# Designing an antibody Fv against the H15 domain of histone H1

The target was the H15 domain of histone H1 from Eremothecium gossypii: PLPKYKDLIVEAVVSLAERGGSSRQAIKKFIRDKYAVGAKFDGQFNLAVKRGLEAGELAQPKGPAGSIKLLK

The starting Fv, with each chain numbered sequentially, was: VH: EVQLVESGGGLVKPGGSLRLSCAASGFTFSSYGMHWVRQTPEKRLEWVATISSDGDFTYFPDSVKGRFTISRDNAKNSLYLQMNSLRAEDTAVYYCARLYVNYSEGIVLGLDVWGQGTTVTVSS VL: DIVMTQTPLSLSVTPGQPASISCKSSQRLLHSDGYNYLNWYLQKPGQSPQLLIYYASNRFSGVPDRFSGSGSGTDFTLKISRVEAEDVGVYYCMQDLREPLTFGGGTKVEIK

Predicted structure:
Amino acid sequence: PLPKYKDLIVEAVVSLAERGGSSRQAIKKFIRDKYAVGAKFDGQFNLAVKRGLEAGELAQPKGPAGSIKLLK
Amino acid sequence: EVQLVESGGGLVKPGGSLRLSCAASGFTFSSYGMHWVRQTPEKRLEWVATISSDGDFTYFPDSVKGRFTISRDNAKNSLYLQMNSLRAEDTAVYYCARLYVNYSEGIVLGLDVWGQGTTVTVSS
Amino acid sequence: DIVMTQTPLSLSVTPGQPASISCKSSQRLLHSDGYNYLNWYLQKPGQSPQLLIYYASNRFSGVPDRFSGSGSGTDFTLKISRVEAEDVGVYYCMQDLREPLTFGGGTKVEIK
Repeated sequence: PLPKYKDLIVEAVVSLAERGGSSRQAIKKFIRDKYAVGAKFDGQFNLAVKRGLEAGELAQPKGPAGSIKLLK
Repeated sequence: EVQLVESGGGLVKPGGSLRLSCAASGFTFSSYGMHWVRQTPEKRLEWVATISSDGDFTYFPDSVKGRFTISRDNAKNSLYLQMNSLRAEDTAVYYCARLYVNYSEGIVLGLDVWGQGTTVTVSS
Repeated sequence: DIVMTQTPLSLSVTPGQPASISCKSSQRLLHSDGYNYLNWYLQKPGQSPQLLIYYASNRFSGVPDRFSGSGSGTDFTLKISRVEAEDVGVYYCMQDLREPLTFGGGTKVEIK
């Protein structure tokens, strides 16, 4: 079964291991390359990012168009 | 009022090309992924294309992959389907549809708004 | 591809009587988020499809409460408690768990 969308984002950011975080496009590509996703993926991804930012679990230091980083 | 209006359908010979347009109004177009779904003369519904809300990903079933291209212009609230190398089995009514997300409640619903459809007939 | 199989192919219902439509998927539609990615649409004569039910059992806004969806995993049911004239049309189930997005073959509901 497909992991929760938040967990997919965390897995992607950790695996990509980029200084400064990973772009939305890179994260989505990582997930789509590894997992079979469906039509709701784009919306679920957008919601998971929004929730992660609101919860302080993710950050976008350079604004909404910028890379996504994990916070601890 | 939320609306989607398709245009560009018509009669085309096999091997030909056609470009469909979908004009969106009444909502923030750039916030939603968009889809093309066709209905065959036998009334079967078939998904034919997806484009993400920001346009960074597109996806197609094998039946149209390599022949159809989906694009969007978020500044113009417009969605497009370019259809090349058309075949008789592509004959259908083509709908554009929005996959709705309620961002305030945090839930992804489904294809809540469909256009009225535009008819594509591929015939010799 | 996930194959969606609907039964029956058609129903002829006396007004005011219940109707029940089955949809079976070739793979489980339950996601780890706890939702079944199964949706129901109605296409009334001469109209485009309209969303009735999402996540197997949630009625979309404006859908009368005589419509209910149930089921989990691979077996799903749409019920209409009392069929009215406006409920005539073709009902489709659809899964959006995995691409390609797939629809059932449809169930035509008529009044007799």

All structures and outcomes here came from computation, and none was measured in an experiment.

## CDR-H2 and the CDR-H3 loop

The heavy F57Y/I107K variant was predicted to engage the target probably less strongly than the template (the best design so far, here the starting Fv). Heavy Phe57, in CDR-H2, had rested against target Gln25, Lys28, Lys29 and Arg32, whose long side chains offer methylene groups to an aromatic ring. The more polar Tyr57 kept only Arg32. In CDR-H3, heavy Ile107 had merely grazed target Leu47 and Arg51, and a lysine there brought positive charge toward a basic patch without forming any bond. Either replacement could have been responsible, and neither was kept.

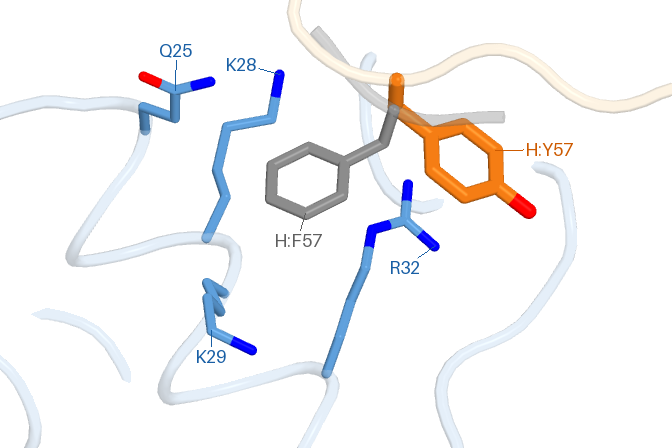
Heavy F57Y, with the old side chain in gray, the new one in orange, and target Gln25, Lys28, Lys29 and Arg32 in blue. The close-ups each come from a single predicted structure, whose polar contacts are dashed; the text follows the consensus of the predictions, so the two can differ.

The modelled complex with heavy F57Y/G106E/I107K was likely looser than with the template. Heavy Gly106 had hydrogen-bonded to target Arg51 through its backbone, whereas Glu106 lay against that arginine and formed a salt bridge with it. The charges were complementary, but this did not rescue the other two replacements, and heavy Tyr57 again reached only target Arg32. The template stayed unchanged.

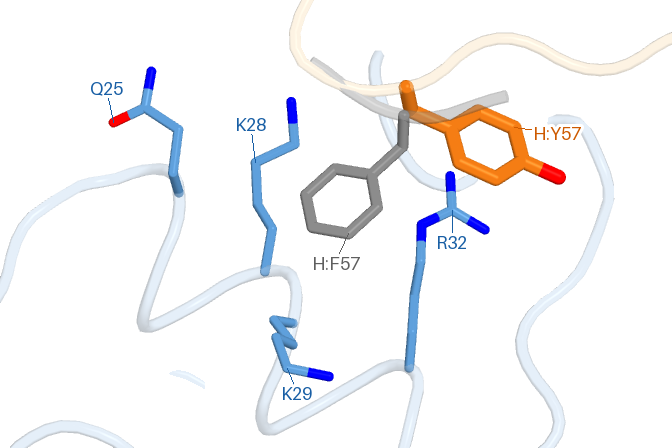
Heavy F57Y beside target Gln25, Lys28, Lys29 and Arg32.

Heavy V108Q seemed to hurt predicted binding severely. Heavy Val108, in CDR-H3, had nestled against target Lys40, Gly43 and Gln44, where the glycine leaves room on the helix for a compact hydrophobic group. Glutamine was plausibly too long and polar for that spot. The variant could not be placed reliably on the target, so this was an inference from the old contacts alone. Valine stayed.

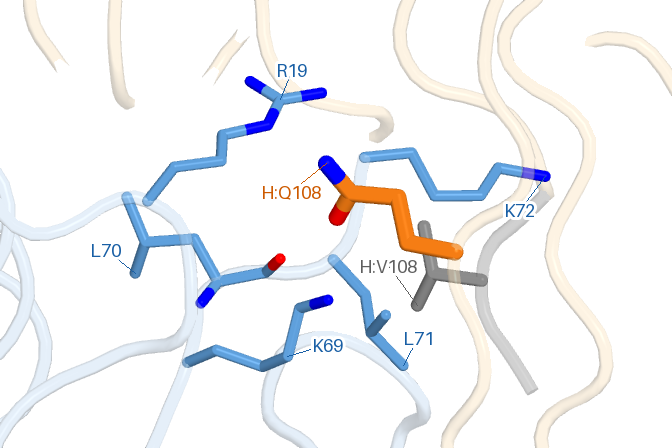
Heavy V108Q, with the old binder superimposed on the new pose and target Arg19, Lys69, Leu70, Leu71 and Lys72 drawn.

Carrying heavy G33S/F57Y/Y103W, the computed complex appeared more stable than with the template. Heavy Tyr103, in CDR-H3, had touched only target Leu47, while the larger Trp103 spread across Asn46, Leu47 and Lys50. In CDR-H1, heavy Ser33 settled against target Asp42, which the glycine had hardly reached. Heavy Tyr57 still met only target Arg32, so the added packing at heavy positions 33 and 103 was the likelier explanation, although neither was tested alone. This variant became the template.

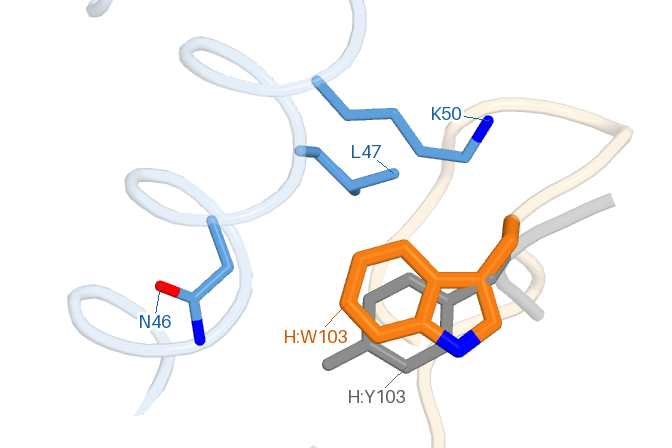
Heavy Y103W beside target Asn46, Leu47 and Lys50.

## CDR-H3 near target Lys50 and Arg51

The calculation for heavy L99M/G106E suggested better binding to the target. Heavy Gly106 had only brushed the helix in this template. Glu106 lay against target Leu47 and Arg51, formed salt bridges with Lys50 and Arg51, and hydrogen-bonded to Arg51 through its own backbone, though it also approached the like-charged Glu54. Heavy Met99 made less contact with target Lys40 than the leucine had. The glutamate offered the more visible explanation, but its effect could not be separated from the methionine's. Both went into the template.

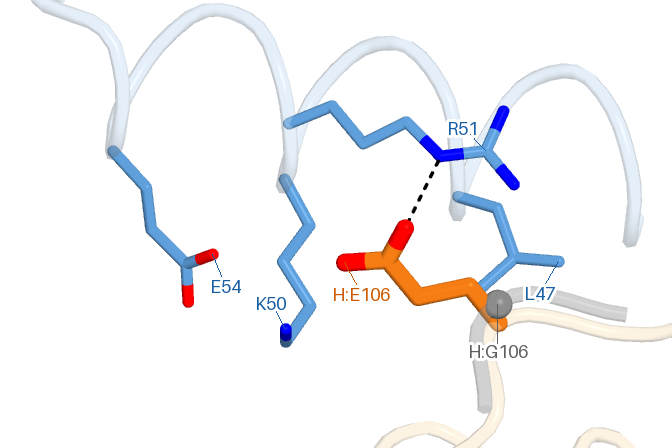
Heavy G106E among target Leu47, Lys50, Arg51 and Glu54.

The heavy N102L/E106F variant was predicted to engage the target about as strongly as the template did. Heavy Asn102 had only skimmed target Leu47, and Leu102 found no lasting contact. Heavy Phe106 gave up the salt bridges but covered target Leu47, Lys50 and Arg51 and put no negative charge near Glu54. Packing may therefore have compensated for charge pairing. Neither replacement was adopted.

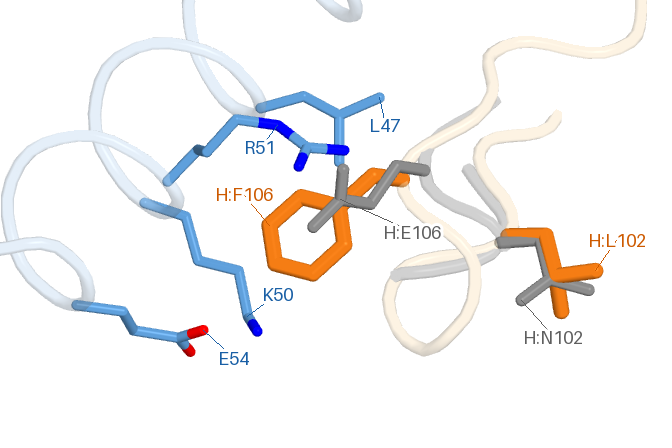
Heavy N102L/E106F with target Leu47, Lys50, Arg51 and Glu54.

The modelled complex with heavy E105L/E106G was likely about as tight as with the template. Heavy Glu105 had no steady partner, and Leu105 just reached target Arg51. Restoring heavy Gly106 removed the salt bridges, but the backbones of heavy Trp103 and Ser104 picked up hydrogen bonds to target Arg51. The loop apparently had other ways to satisfy that arginine, which argued against heavy Glu106 being essential. The template was retained.

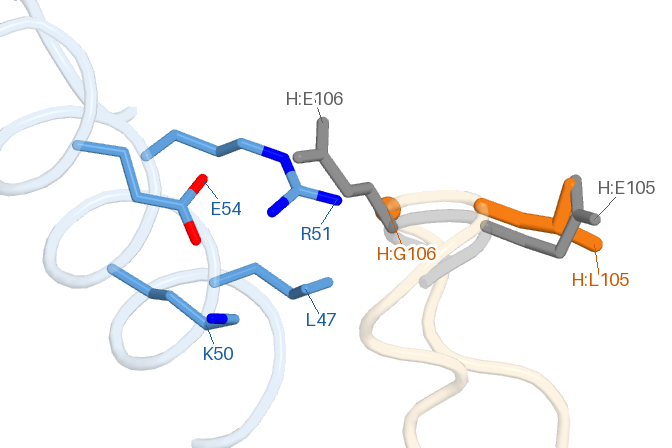
Heavy E105L/E106G with target Leu47, Lys50, Arg51 and Glu54.

## The loops around target Lys40 and Asp42

Heavy D54N seemed to help predicted binding. Heavy Asp54, in CDR-H2, had formed salt bridges with target Arg24 and Lys28 and a hydrogen bond with Gln25, but it also sat close to target Asp42. The neutral Asn54 made only glancing contact with Arg24 and Lys28. Meanwhile, heavy Asp56 and Tyr57 gained packing against target Lys28, and the tyrosine also reached target Phe41. Relief of charge repulsion, together with closer packing by these neighbours, may have outweighed the lost bonds. Asn54 joined the template.

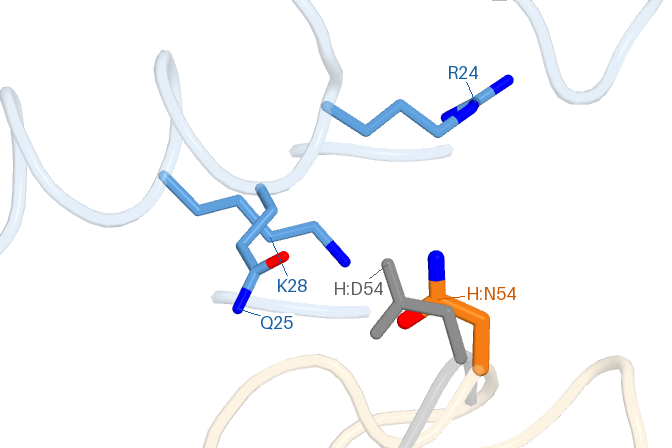
Heavy D54N beside target Arg24, Gln25 and Lys28.

Carrying heavy E106L/V108E and light D96W, the computed complex appeared far less stable than with the template. Light Asp96, in CDR-L3, had formed a salt bridge with target Lys40 and a backbone hydrogen bond with Ala39. The variant swapped that acid for a bulky ring, put a charge in the snug site of heavy Val108, and removed the charge of heavy Glu106. No dependable binding mode emerged, so the damage could not be apportioned, though heavy position 106 had already tolerated other residues. All three were discarded.

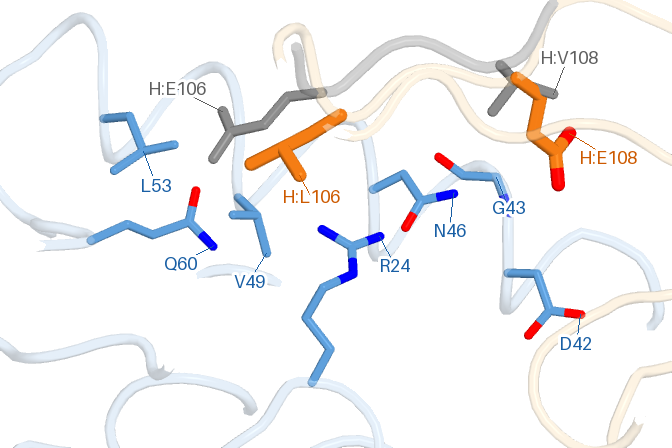
Heavy E106L/V108E, with the old binder superimposed on the new pose and target residues including Arg24, Asp42, Gly43 and Asn46 drawn.

Modelling heavy T58D suggested essentially unchanged binding. Threonine and aspartate at this CDR-H2 position both stayed at the fringe of target Arg32, and the new acid formed no salt bridge. An opposite charge in the general vicinity was apparently not enough, and heavy Thr58 remained.

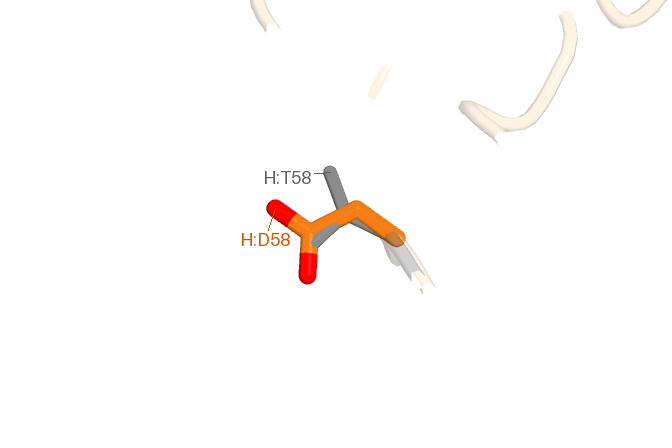
Heavy T58D, with no target residue close enough to be drawn.

The heavy S33D/W103Y variant was predicted to engage the target less strongly than the template did. Heavy Asp33 still touched target Asp42, but now set one carboxylate against another. Heavy Ser52 lost its packing against that target aspartate, and heavy Ser53 lost its hydrogen bonds to it. Heavy Tyr103 only grazed target Leu47 and Lys50, whereas tryptophan had covered Asn46 and Leu47. Both repulsion and the smaller ring could have contributed, and the pair was dropped.

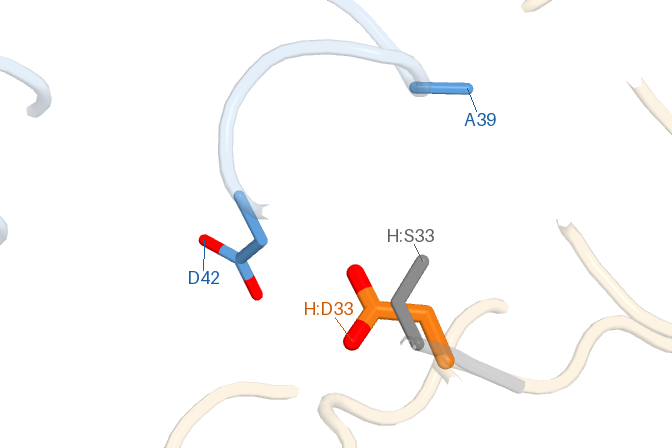
Heavy S33D beside target Ala39 and Asp42.

The modelled complex with heavy L109D was likely far looser than with the template. Heavy Leu109, in CDR-H3, had hydrogen-bonded to target Lys40 through its backbone, which aspartate could in principle also do. That contact did not explain the loss, and the variant's position on the target was too uncertain to interpret. Perhaps the leucine side chain supported the shape of the loop. It was retained.

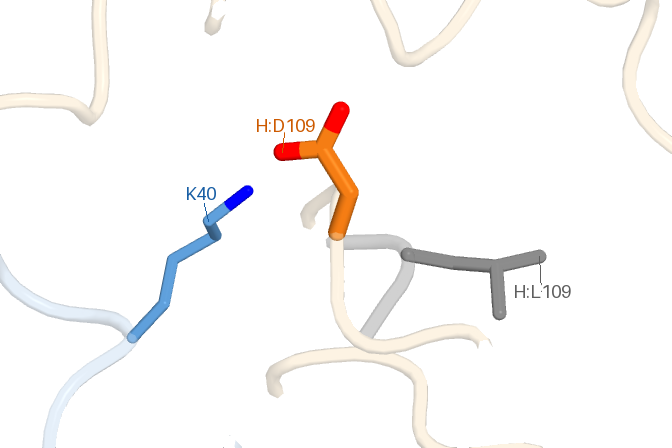
Heavy L109D with target Lys40.

Heavy E106Y/V108D with light E99L seemed to hurt predicted binding greatly. Light Glu99, in CDR-L3, had paired with target Arg32 and lain along Val37 and Gly38, with a backbone hydrogen bond to Val37. Leucine could not supply that salt bridge, nor could heavy Tyr106 keep those to target Lys50 and Arg51. There was no trustworthy structure in which to find new contacts. The result fitted a poor tolerance for polar residues at heavy position 108 without isolating it, and nothing was carried forward.

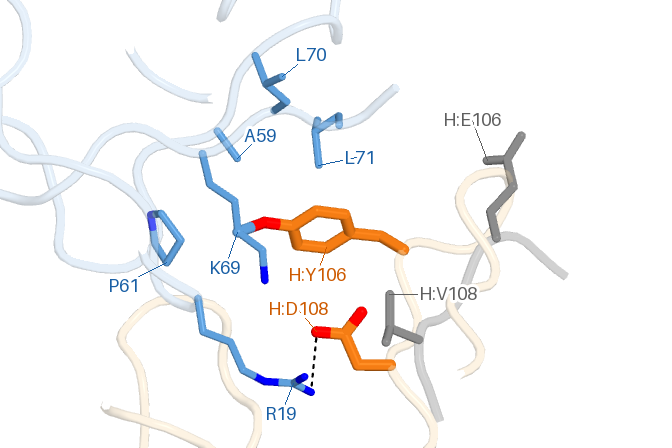
Heavy E106Y/V108D, with the old binder superimposed on the new pose and target residues including Arg19, Ala59, Pro61 and Lys69 drawn.

## CDR-L1 and the target's N-terminal end

Carrying light H31L, the computed complex appeared slightly less stable than with the template. Light His31 had leaned on target Leu2 and Tyr5, while Leu31 held no steady contact, and light Ser32 lost its hydrogen bond to the backbone of target Leu2. A flat, polar ring may have suited this edge better than a branched aliphatic group. New contacts, including a hydrogen bond from light Tyr35 to the backbone of target Pro1, perhaps softened the loss. Histidine stayed.

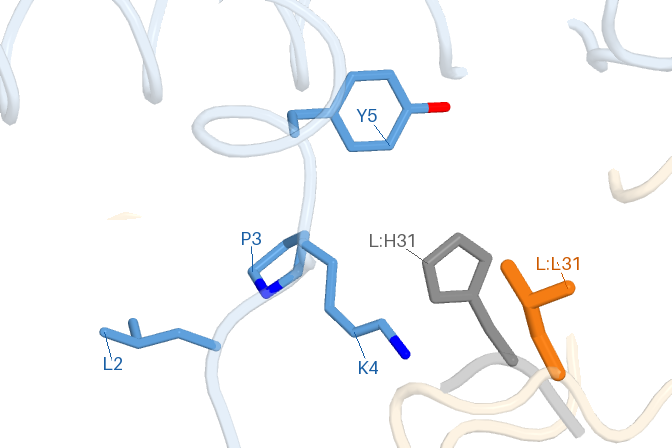
Light H31L beside target Leu2, Pro3, Lys4 and Tyr5.

## The interface as a whole

The best design carried heavy G33S/D54N/F57Y/L99M/Y103W/G106E with an unchanged light chain, and it was predicted to bind far better than the starting Fv.

Its sequence was: VH: EVQLVESGGGLVKPGGSLRLSCAASGFTFSSYSMHWVRQTPEKRLEWVATISSNGDYTYFPDSVKGRFTISRDNAKNSLYLQMNSLRAEDTAVYYCARMYVNWSEEIVLGLDVWGQGTTVTVSS VL: DIVMTQTPLSLSVTPGQPASISCKSSQRLLHSDGYNYLNWYLQKPGQSPQLLIYYASNRFSGVPDRFSGSGSGTDFTLKISRVEAEDVGVYYCMQDLREPLTFGGGTKVEIK

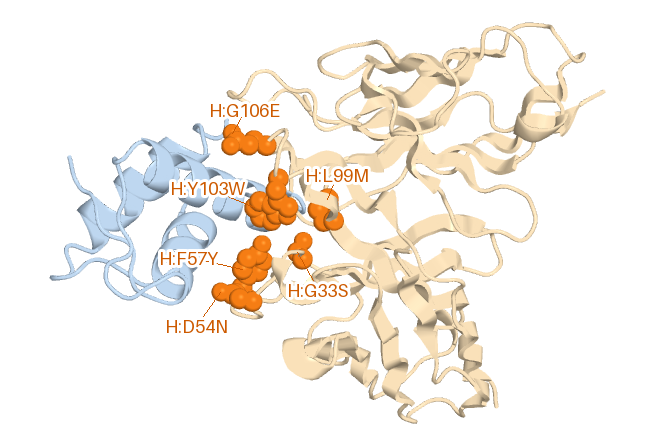
The whole final complex, with the target in pale blue, the binder in pale orange and the side chains that differ from the start as orange spheres.

The predictions favored a binder that enclosed target Lys40, with a compact hydrophobic valine at heavy 108 and leucine at heavy 109. Light Asp96 and Glu99 supplied acids for target Lys40 and Arg32, respectively, though neither was tested alone. Histidine was mildly preferred over leucine at light 31.

Around target Asp42, the predictions favored small, neutral, polar side chains, namely heavy Ser33, Ser52, Ser53 and Asn54, with the clearest evidence for Asn54. Over target Asn46 and Leu47, they leaned toward a broad aromatic ring at heavy 103. Heavy 106 was permissive, accepting glutamate, phenylalanine or glycine alongside other replacements.

The main things to avoid were polar or charged side chains at heavy 108, an acid at heavy 109, and acids crowding target Asp42. Although this target is rich in lysine and arginine, extra negative charge was no dependable route to better predicted binding, and close packing with attention to local charge was the better guide.